# Substitutions in an antibody Fv directed at a bacterial putative ATP/GTP-binding protein

The binder covered a surface made mostly of β-strands, with adjoining helix and loop residues, on a bacterial putative ATP/GTP-binding protein. Binding was never measured; all structures and outcomes below were computed predictions.

Target sequence: MTWASRSEGTGQTSTPEELLGAAHAACFSMAFAKVLGDEGTPPETIQATAAVTFSQGTGITGSHLLVSATVPGLTSERFAELAEQAKQNCPVSVALAGVTVTLEASLA

Starting Fv: VH: EVQLVQSGAEVKKPGSSVKVSCKASGGSLRDYSISWVRQAPGQGLEWMGVIIPLLDKTNYAQKFQGRVTITADESTSTAYMELSSLRSEDTAVYYCARRDVAGGGGGLRVYWGQGTLVTVSS VL: NFMLTQPHSVSESPGKTVTISCTRSSGDITNHYVQWYQQRPGSAPTTVIYDNSNRPSGVPDRFSGSIDSSSNSASLTISGLKTEDEADYYCQSSASVSFAWVFGGGTKLTVL

Predicted structure:
Amino acid sequence: MTWASRSEGTGQTSTPEELLGAAHAACFSMAFAKVLGDEGTPPETIQATAAVTFSQGTGITGSHLLVSATVPGLTSERFAELAEQAKQNCPVSVALAGVTVTLEASLA
Amino acid sequence: EVQLVQSGAEVKKPGSSVKVSCKASGGSLRDYSISWVRQAPGQGLEWMGVIIPLLDKTNYAQKFQGRVTITADESTSTAYMELSSLRSEDTAVYYCARRDVAGGGGGLRVYWGQGTLVTVSS
Amino acid sequence: NFMLTQPHSVSESPGKTVTISCTRSSGDITNHYVQWYQQRPGSAPTTVIYDNSNRPSGVPDRFSGSIDSSSNSASLTISGLKTEDEADYYCQSSASVSFAWVFGGGTKLTVL
């Protein structure tokens, strides 16, 4: 089984928030693939993006993950639980503990 | 400034279809979701569905499943909503609404089109 | 598969403060951002609060948004109420697993 992240590539700098979003989405996708594999339901695809919130005068205030994945044999309820677990445990989410991190996830 | 410009008002007969366009100025649809929301006279806002081109994903509200089709043309920065088998209760203002899904410095703010009145009458 | 419940109407005098509630029927409201929209008669909605508490450029700082996890609700607070604030106000949040938007039923604010 394979998966893909839709984060931007490495080495190309746009804005700090775009790079942070790409890193967060990539980190989430890797953590989510591991969590899904450990459940015995490996994913066929994972597509993720993260919209990083920048507030003038304050800086980065949040990161919002949007995820669509194809996972044969997984219920919507369990999918949501495992996606939340991956969000909480991925290293970039842990590094972002001081800002708001949210997730919308859809089983394809 | 972000602008969403929708096609003009339409008068339709029951049983026909309508296709409403929503053109985004100042950027590519790649980084956004486009939701369609309608509002019948005197009523609240009702979500119909969404297209998220970056995720290759389209979802519809159960009420409209089978009657609504939402598409996007990234080359023209235009989204479309087509509603078929029209009935009088489909008379409403139809809005497109854009949300940033990839980060872009403007926050996760939703921007609304001006609305398109669709009147279904015999 | 959740609802957002708002009061049908609220009213208050100019200069006073009004708070409009938005209660989520199931699922933790803190897991998804809440948006607030203002709609004047004959006009499209406009965003007054996004991501729970952020104001878009051009929205006065007398508009504020907050979340109360214990009541599973969001609130829009408008202080220093002006007659121009008279409008319908809608909250909106997302479903966990479908990208679906759910709107509250709307609150008509009357400024007396």
């Amino acid at each position: 089984m394979t998966w893909a992240s839709r984060s931007e590539g490495t080495g190309q700098t746009s804005t700090p928030e775009e790079l942070l979003g790409a890193a967060h989405a990539a980190c989430f996708s890797m953590a989510f693939a591991k969590v899904l594999g450990d459940e015995g339901t490996p994913p066929e695809t994972i597509q993720a993006t993260a919209a990083v919130t920048f507030s003038q005068g304050t800086g980065i205030t949040g990161s919002h993950l949007l995820v669509s994945a194809t996972v044969p044999g997984l219920t919507s309820e369990r999918f949501a639980e495992l996606a939340e677990q991956a969000k909480q445990n991925c290293p970039v989410s842990v590094a972002l503990a001081g800002v708001t991190v949210t997730l919308e996830a859809s089983l394809a | 400034e972000v602008q969403l410009v929708q096609s003009g008002a339409e008068v339709k007969k029951p049983g026909s279809s309508v296709k409403v366009s929503c053109k985004a100025s100042g950027g590519s649809l790649r980084d956004y979701s486009i939701s369609w929301v309608r509002q019948a006279p005197g009523q609240g806002l009702e979500w119909m569905g969404v297209i998220i081109p970056l995720l290759d994903k389209t979802n519809y509200a159960q009420k409209f499943q089978g009657r609504v089709t939402i598409t996007a043309d990234e080359s023209t920065s235009t989204a479309y909503m087509e509603l078929s088998s029209l009935r009088s209760e489909d008379t409403a203002v139809y809005y497109c609404a854009r949300r940033d899904v990839a980060g872009g410095g403007g926050g996760l703010r939703v921007y609304w089109g001006q609305g398109t009145l669709v009147t279904v009458s015999s | 598969n959740f609802m957002l419940t708002q009061p049908h109407s609220v009213s208050e005098s100019p200069g006073k403060t009004v708070t409009i509630s938005c209660t989520r029927s199931s699922g933790d409201i803190t897991n998804h951002y809440v948006q607030w929209y203002q709609q004047r008669p004959g006009s499209a909605p406009t965003t007054v609060i996004y991501d729970n508490s952020n104001r878009p450029s051009g929205v006065p700082d007398r508009f504020s948004g907050s979340i109360d996890s214990s009541s599973n609700s969001a609130s829009l607070t408008i202080s220093g109420l002006k007659t121009e604030d008279e409008a319908d106000y809608y909250c909106q949040s997302s479903a966990s697993v479908s990208f679906a938007w759910v709107f509250g039923g709307g609150t008509k604010l009357t400024v007396l």

Binder residues are labelled heavy or light and numbered sequentially along each chain. Each candidate was compared with the template, the best design up to that point.

## Heavy L54E, heavy L108N and light V97F

The variant carrying heavy L54E, heavy L108N and light V97F was predicted to be far less able to bind the target. In the template, heavy L54 lay against target R6 and T49, heavy L108 against target A51 and H64, and light V97 against target A80. The candidate could not be placed reliably, so its contacts were unknown. Making both leucines polar may have removed useful packing, but the substitutions were not tested separately. None was kept.

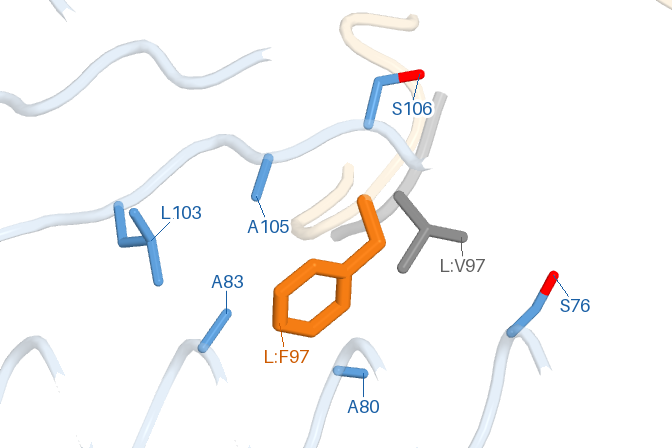
Light V97F near target S76, A80 and A105, with the old side chain in gray, the new one in orange and target residues in blue. Here and below, any dashes link polar atoms that lie close in one sampled model; the text follows the consensus of the predictions, so the two can differ.

## Heavy K57R, G103I and G104L

For heavy K57R, G103I and G104L, the predicted outcome was a loss of affinity, and the template stood. The original residues only grazed the target. Heavy R57 now hydrogen-bonded to target S68 and S106, and heavy I103 met target E18, while heavy L104 found no lasting partner. However, the hydrogen bonds from the heavy V101 backbone to target T49 and from light D51 to target T53 disappeared. Replacing adjacent glycines with bulky residues may have restricted the shape of CDR-H3.

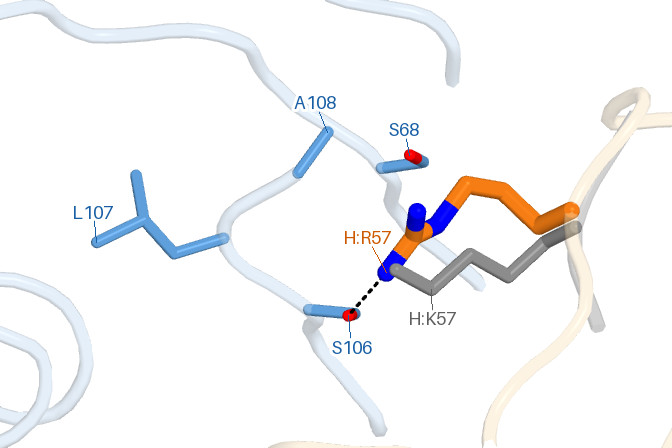
Heavy K57R with target S68, S106, L107 and A108.

## Heavy L55N, light N31T and light D51H

In the model, heavy L55N with light N31T and D51H left the binder much worse at binding, and the candidate was dropped. Heavy L55 had rested on target Q47, A48, L66 and S68, light D51 had hydrogen-bonded to target T53, and light N31 had made only marginal contact. No dependable binding arrangement emerged for the candidate. Losing the leucine's nonpolar surface or the aspartate's hydrogen bond could each have contributed.

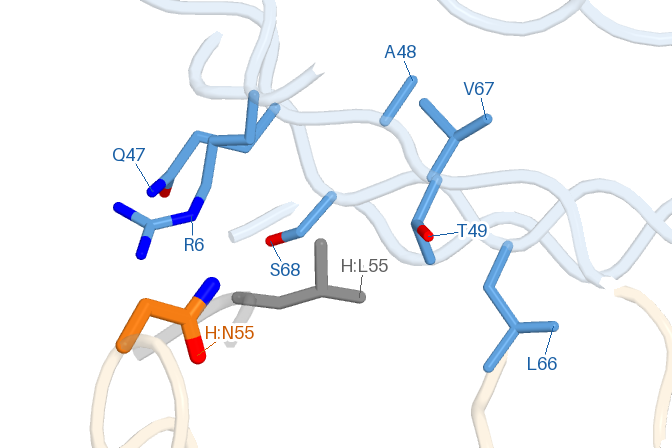
Heavy L55N, overlaid on the template's pose, with target Q47, A48, L66 and S68.

## Heavy G107A

Heavy G107A appeared detrimental to predicted binding and was not retained. The glycine had brushed target T53, whereas the alanine made no consistent contact. The hydrogen bonds from heavy V101 to target T49 and from light D51 to target T53 were again lost. That a single methyl group had this effect suggested that CDR-H3 depended on glycine's small size or backbone freedom here.

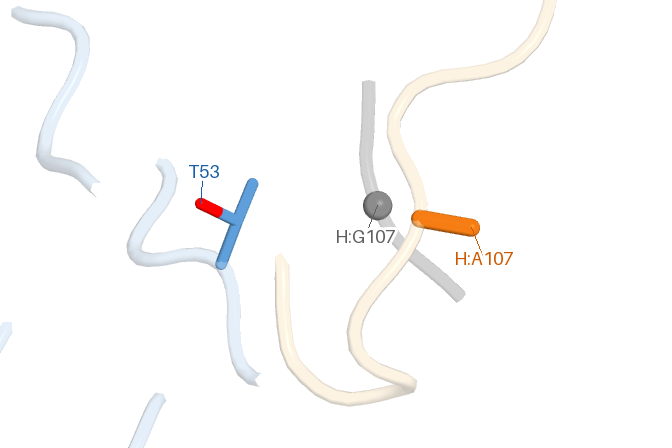
Heavy G107A beside target T53.

## Heavy L55F, heavy G105H and light Y33T

With heavy L55F, heavy G105H and light Y33T, the complex was expected to form more readily, and this candidate became the template. Heavy F55 in CDR-H2 kept the leucine's contacts and extended them to target V67. Nearby, heavy I52 gained packing against target L66, and light F99 against target V67.

Heavy H105 made no steady contact where glycine had skimmed target E17 and F54. Light T33 largely gave up the tyrosine's packing on target H64, T100 and T102, and light S96 lost its backbone hydrogen bond with target A105. Fuller coverage of the hydrophobic patch around target L66 was a plausible source of the gain, although no substitution was isolated.

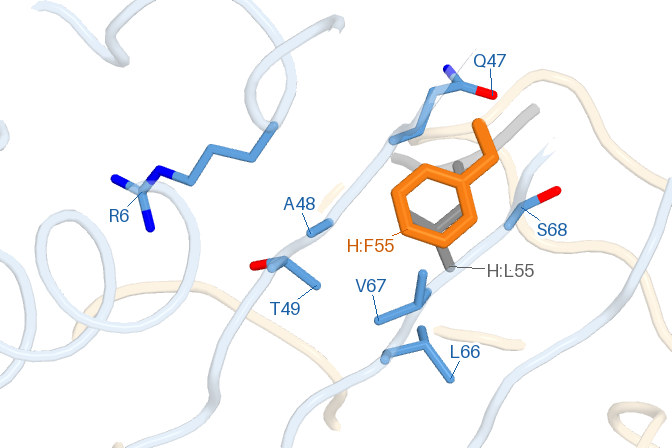
Heavy L55F with target Q47, A48, L66, V67 and S68.

## Heavy F55Q

When heavy F55Q was applied, association with the target was predicted to weaken, so phenylalanine stayed. Glutamine hydrogen-bonded to target Q47, S68 and the L66 backbone, and new contacts appeared in CDR-H3 and CDR-L1. Of the ring's broad packing, however, only the contact with target L66 survived. Polar groups must shed water to enter an interface, and the new hydrogen bonds probably did not repay both that cost and the lost nonpolar contact.

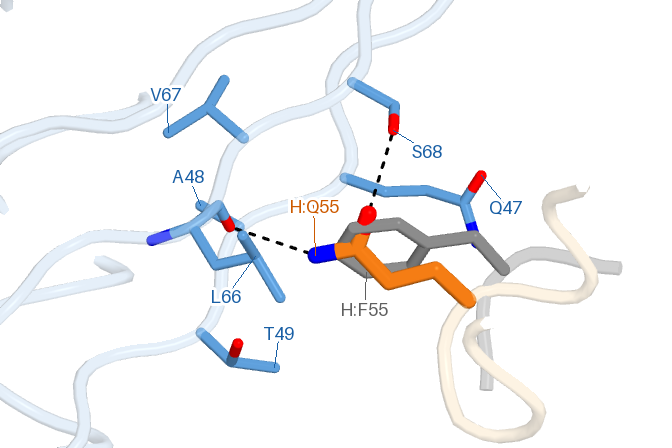
Heavy F55Q with target Q47, L66, V67 and S68.

## Light V97S

The light V97S variant was predicted to be better able to bind, and it became the template. Valine had leaned on target A80 in a helix. Serine instead sat against target S76 and formed a backbone-to-backbone hydrogen bond with target L107 in a strand. Elsewhere, the heavy G104 backbone paired with that of target V52, heavy F55 reached target T49, and heavy L108 reached target T53. The smaller, unbranched residue may have let CDR-L3 settle along the strand.

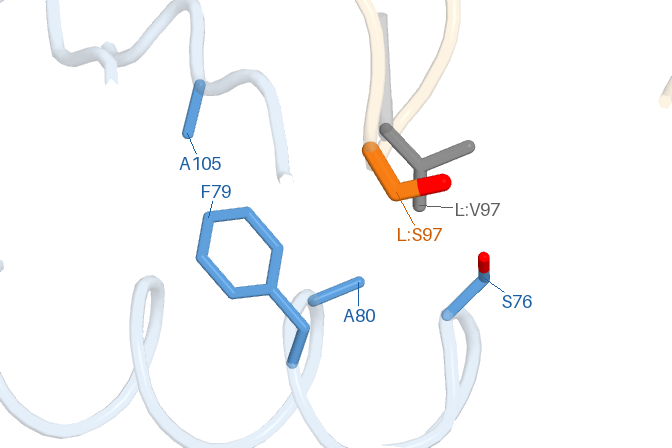
Light V97S with target S76, F79, A80 and A105.

## Heavy G104V, light S94Y and light F99S

The computed result of heavy G104V with light S94Y and F99S was a large loss of affinity, and all were discarded. Light F99 had spanned target L66, V67, S68, E104 and S106, but serine scarcely reached the surface. Heavy V104 lost the backbone bond to target V52, and neighbouring heavy H105 and L108 lost their packing on target F54 and T53, respectively. Light Y94 contacted target E104, as serine had. Removal of the aromatic ring and disturbance of CDR-H3 were both likely contributors.

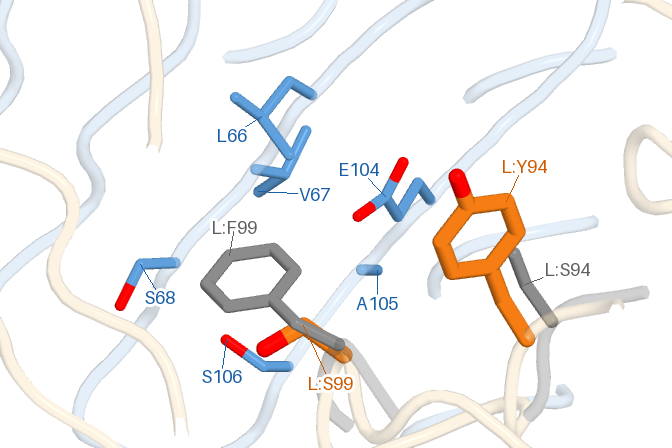
Light F99S and S94Y with target L66, V67, S68, E104 and S106.

## Heavy H105I

In the model, heavy H105I left the binder about as good at binding as before, and the template was unchanged. In this template the histidine rested against target F54, and isoleucine did the same. That contact apparently did not require an aromatic partner.

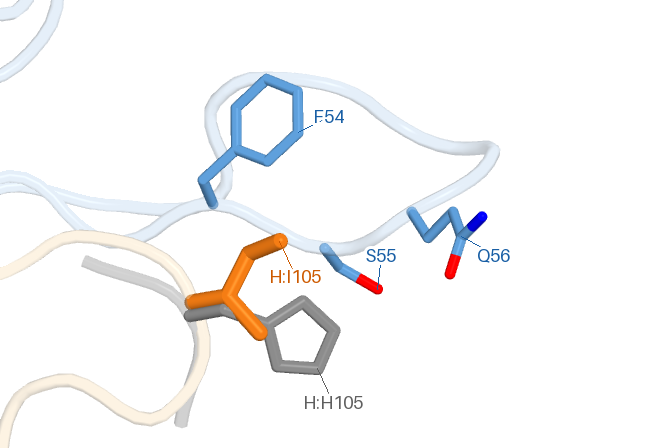
Heavy H105I with target F54, S55 and Q56.

## Heavy H105W, light S96M and light F99N

Heavy H105W with light S96M and F99N appeared highly detrimental to modelled binding, and the candidate was set aside. Tryptophan preserved the contact with target F54, and methionine packed against target A80, which serine had only grazed. Light N99 hydrogen-bonded to target S106 but gave up the ring's contacts with target L66, V67, S68 and E104. Heavy F55 also lost contact with target T49. Both polar replacements of light F99 thus accompanied large predicted losses, suggesting a need for the ring, though neither was tested alone.

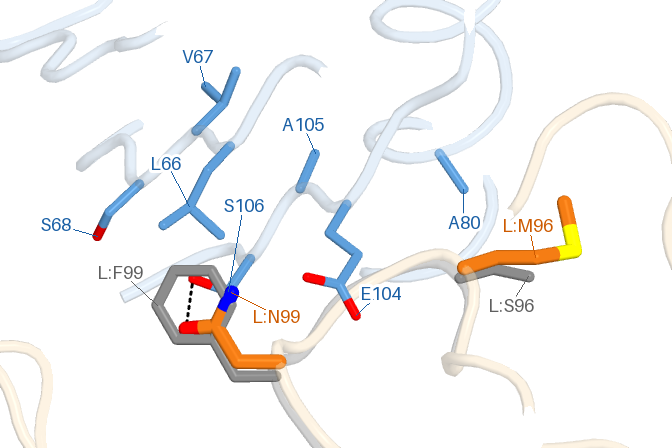
Light F99N and S96M with target L66, A80, E104 and S106.

## Heavy H105E

After heavy H105E, the complex was predicted to form more readily, and the substitution entered the template. Glutamate packed against target F54 as histidine had, and light N31 gained a hydrogen bond to target E84. The glutamate's methylene groups could plausibly supply that packing while its charge stayed solvated. It formed no salt bridge, and its own contacts did not explain its advantage.

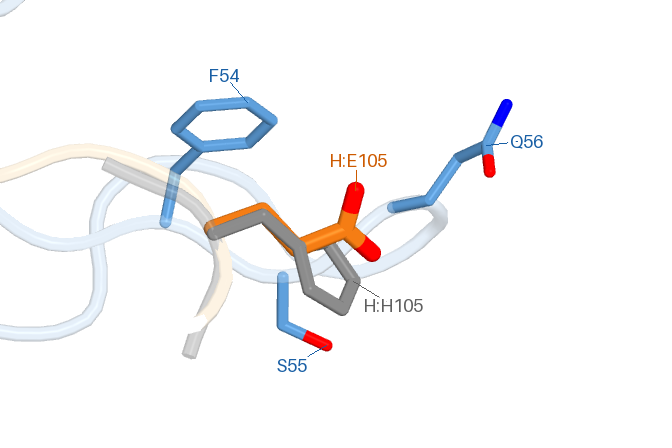
Heavy H105E with target F54, S55 and Q56.

## Light A100L

With light A100L applied, the hold on the target was expected to weaken, and alanine was retained. Neither residue at this CDR-L3 position touched the target consistently, and the only contact change was added packing of light F99 on target A105. The contacts did not account for the loss.

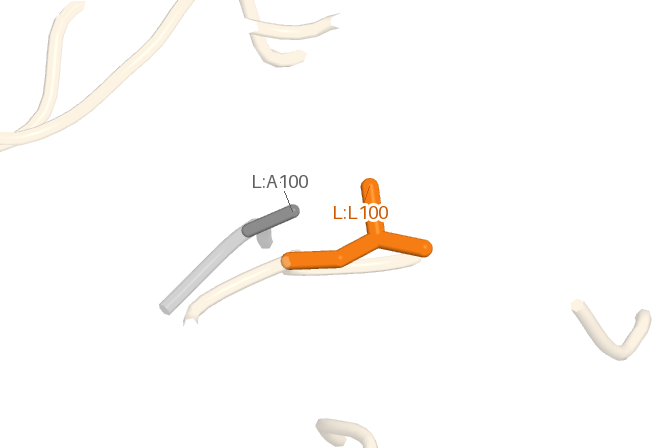
Light A100L, with no target residue close enough to be drawn.

## Heavy F55L, heavy E105G and light S97V

The variant combining heavy F55L, heavy E105G and light S97V, all returns to starting residues, was predicted to be far less able to bind and was not adopted. Heavy L55 no longer reached target V67, heavy G105 lost contact with target F54, and light V97 lost both the packing on target S76 and the backbone bond to target L107. The binder shifted, gaining a salt bridge from heavy D31 to target R6 but losing, among other contacts, the pairing of heavy G104 with target V52. The result agreed with the earlier gains without apportioning them.

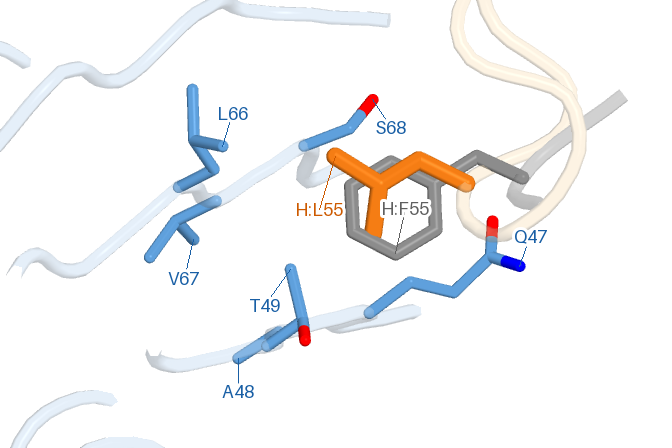
Heavy F55L with target Q47, A48, L66, V67 and S68.

## Heavy R99H, heavy A102F and light S98Y

For heavy R99H, heavy A102F and light S98Y, the prediction was a large drop in affinity, and the template stood. Heavy R99 had formed a salt bridge with target E104, whereas the shorter, mostly neutral histidine made no stable contact. Heavy F102 reached target R6, where alanine had only skimmed target A51. Light Y98 kept the backbone bond to target A105 and added a hydrogen bond to target S76. These and other gains were probably outweighed by the lost salt bridge and by loosening in CDR-H2, where heavy I52 left target L66 and heavy F55 lost its hydrogen bond to target Q47 and its packing on target A48.

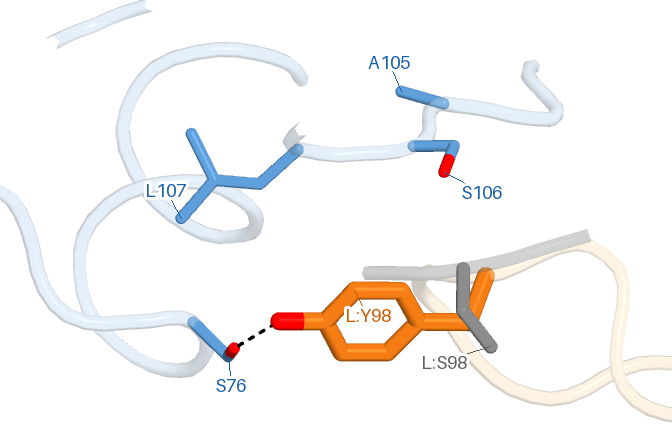
Light S98Y with target S76, A105, S106 and L107.

## Heavy E105G

In the model, heavy E105G alone left the binder much worse at binding, so glutamate was kept. Packing on target F54 vanished, and the backbone bond with target V52 moved from heavy G104 to heavy G105. Heavy L108 came away from target A51 and T53, and heavy R30 approached the similarly charged target R6, although heavy V101 regained its hydrogen bond to target T49. A side chain at heavy position 105 may therefore have helped hold this glycine-rich loop in register.

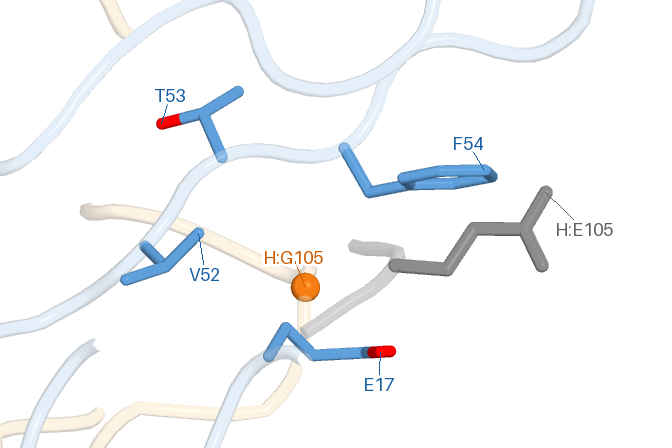
Heavy E105G, with the template overlaid on the new pose, near target E17, V52, T53 and F54.

## The final design and the target's preferences

The best design carried heavy L55F, heavy G105E (by way of histidine), light Y33T and light V97S. It was predicted to bind far better than the starting Fv, and its interface was modelled with confidence.

Final Fv: VH: EVQLVQSGAEVKKPGSSVKVSCKASGGSLRDYSISWVRQAPGQGLEWMGVIIPLFDKTNYAQKFQGRVTITADESTSTAYMELSSLRSEDTAVYYCARRDVAGGEGGLRVYWGQGTLVTVSS VL: NFMLTQPHSVSESPGKTVTISCTRSSGDITNHTVQWYQQRPGSAPTTVIYDNSNRPSGVPDRFSGSIDSSSNSASLTISGLKTEDEADYYCQSSASSSFAWVFGGGTKLTVL

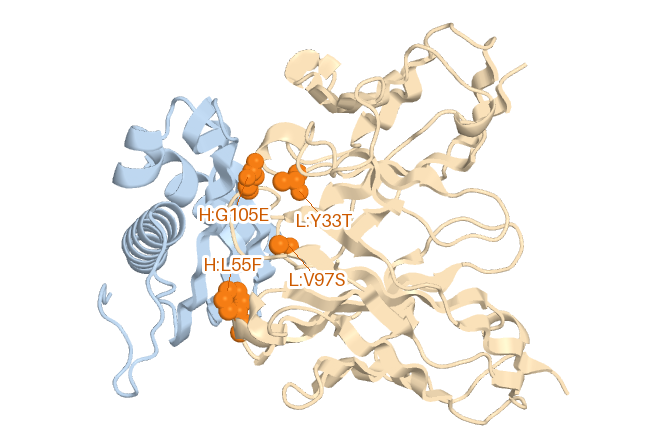
The whole final complex, with the target in pale blue, the binder in pale orange and side chains that differ from the start as orange spheres.

The predictions favored aromatic side chains at heavy 55 and light 99 over target L66, V67 and S68, supported by nonpolar heavy I52 and V101. Alongside them, a long cationic residue at heavy 99 paired with target E104, and leucines at heavy 54 and 108 covered target T49 and target A51, T53 and H64, respectively. Of these positions, only heavy 55 was tested by a single substitution.

The favored design also let its loop backbones pair with the target's strands: heavy G104 with target V52, light N31 with target L103, light S98 with target A105, and light S97 with target L107. Serine was preferred to valine at light 97. Heavy 105 did best with a side chain against target F54, glutamate being the most favorable of those compared singly.

The predictions argued against polar replacements for the central phenylalanines, removal of the heavy 99 arginine, glycine at heavy 105, and added bulk at heavy 107, light 100 or, less certainly, heavy 103 and 104. New side-chain hydrogen bonds did not improve predicted binding when they came at the expense of the central packing or the existing loop contacts.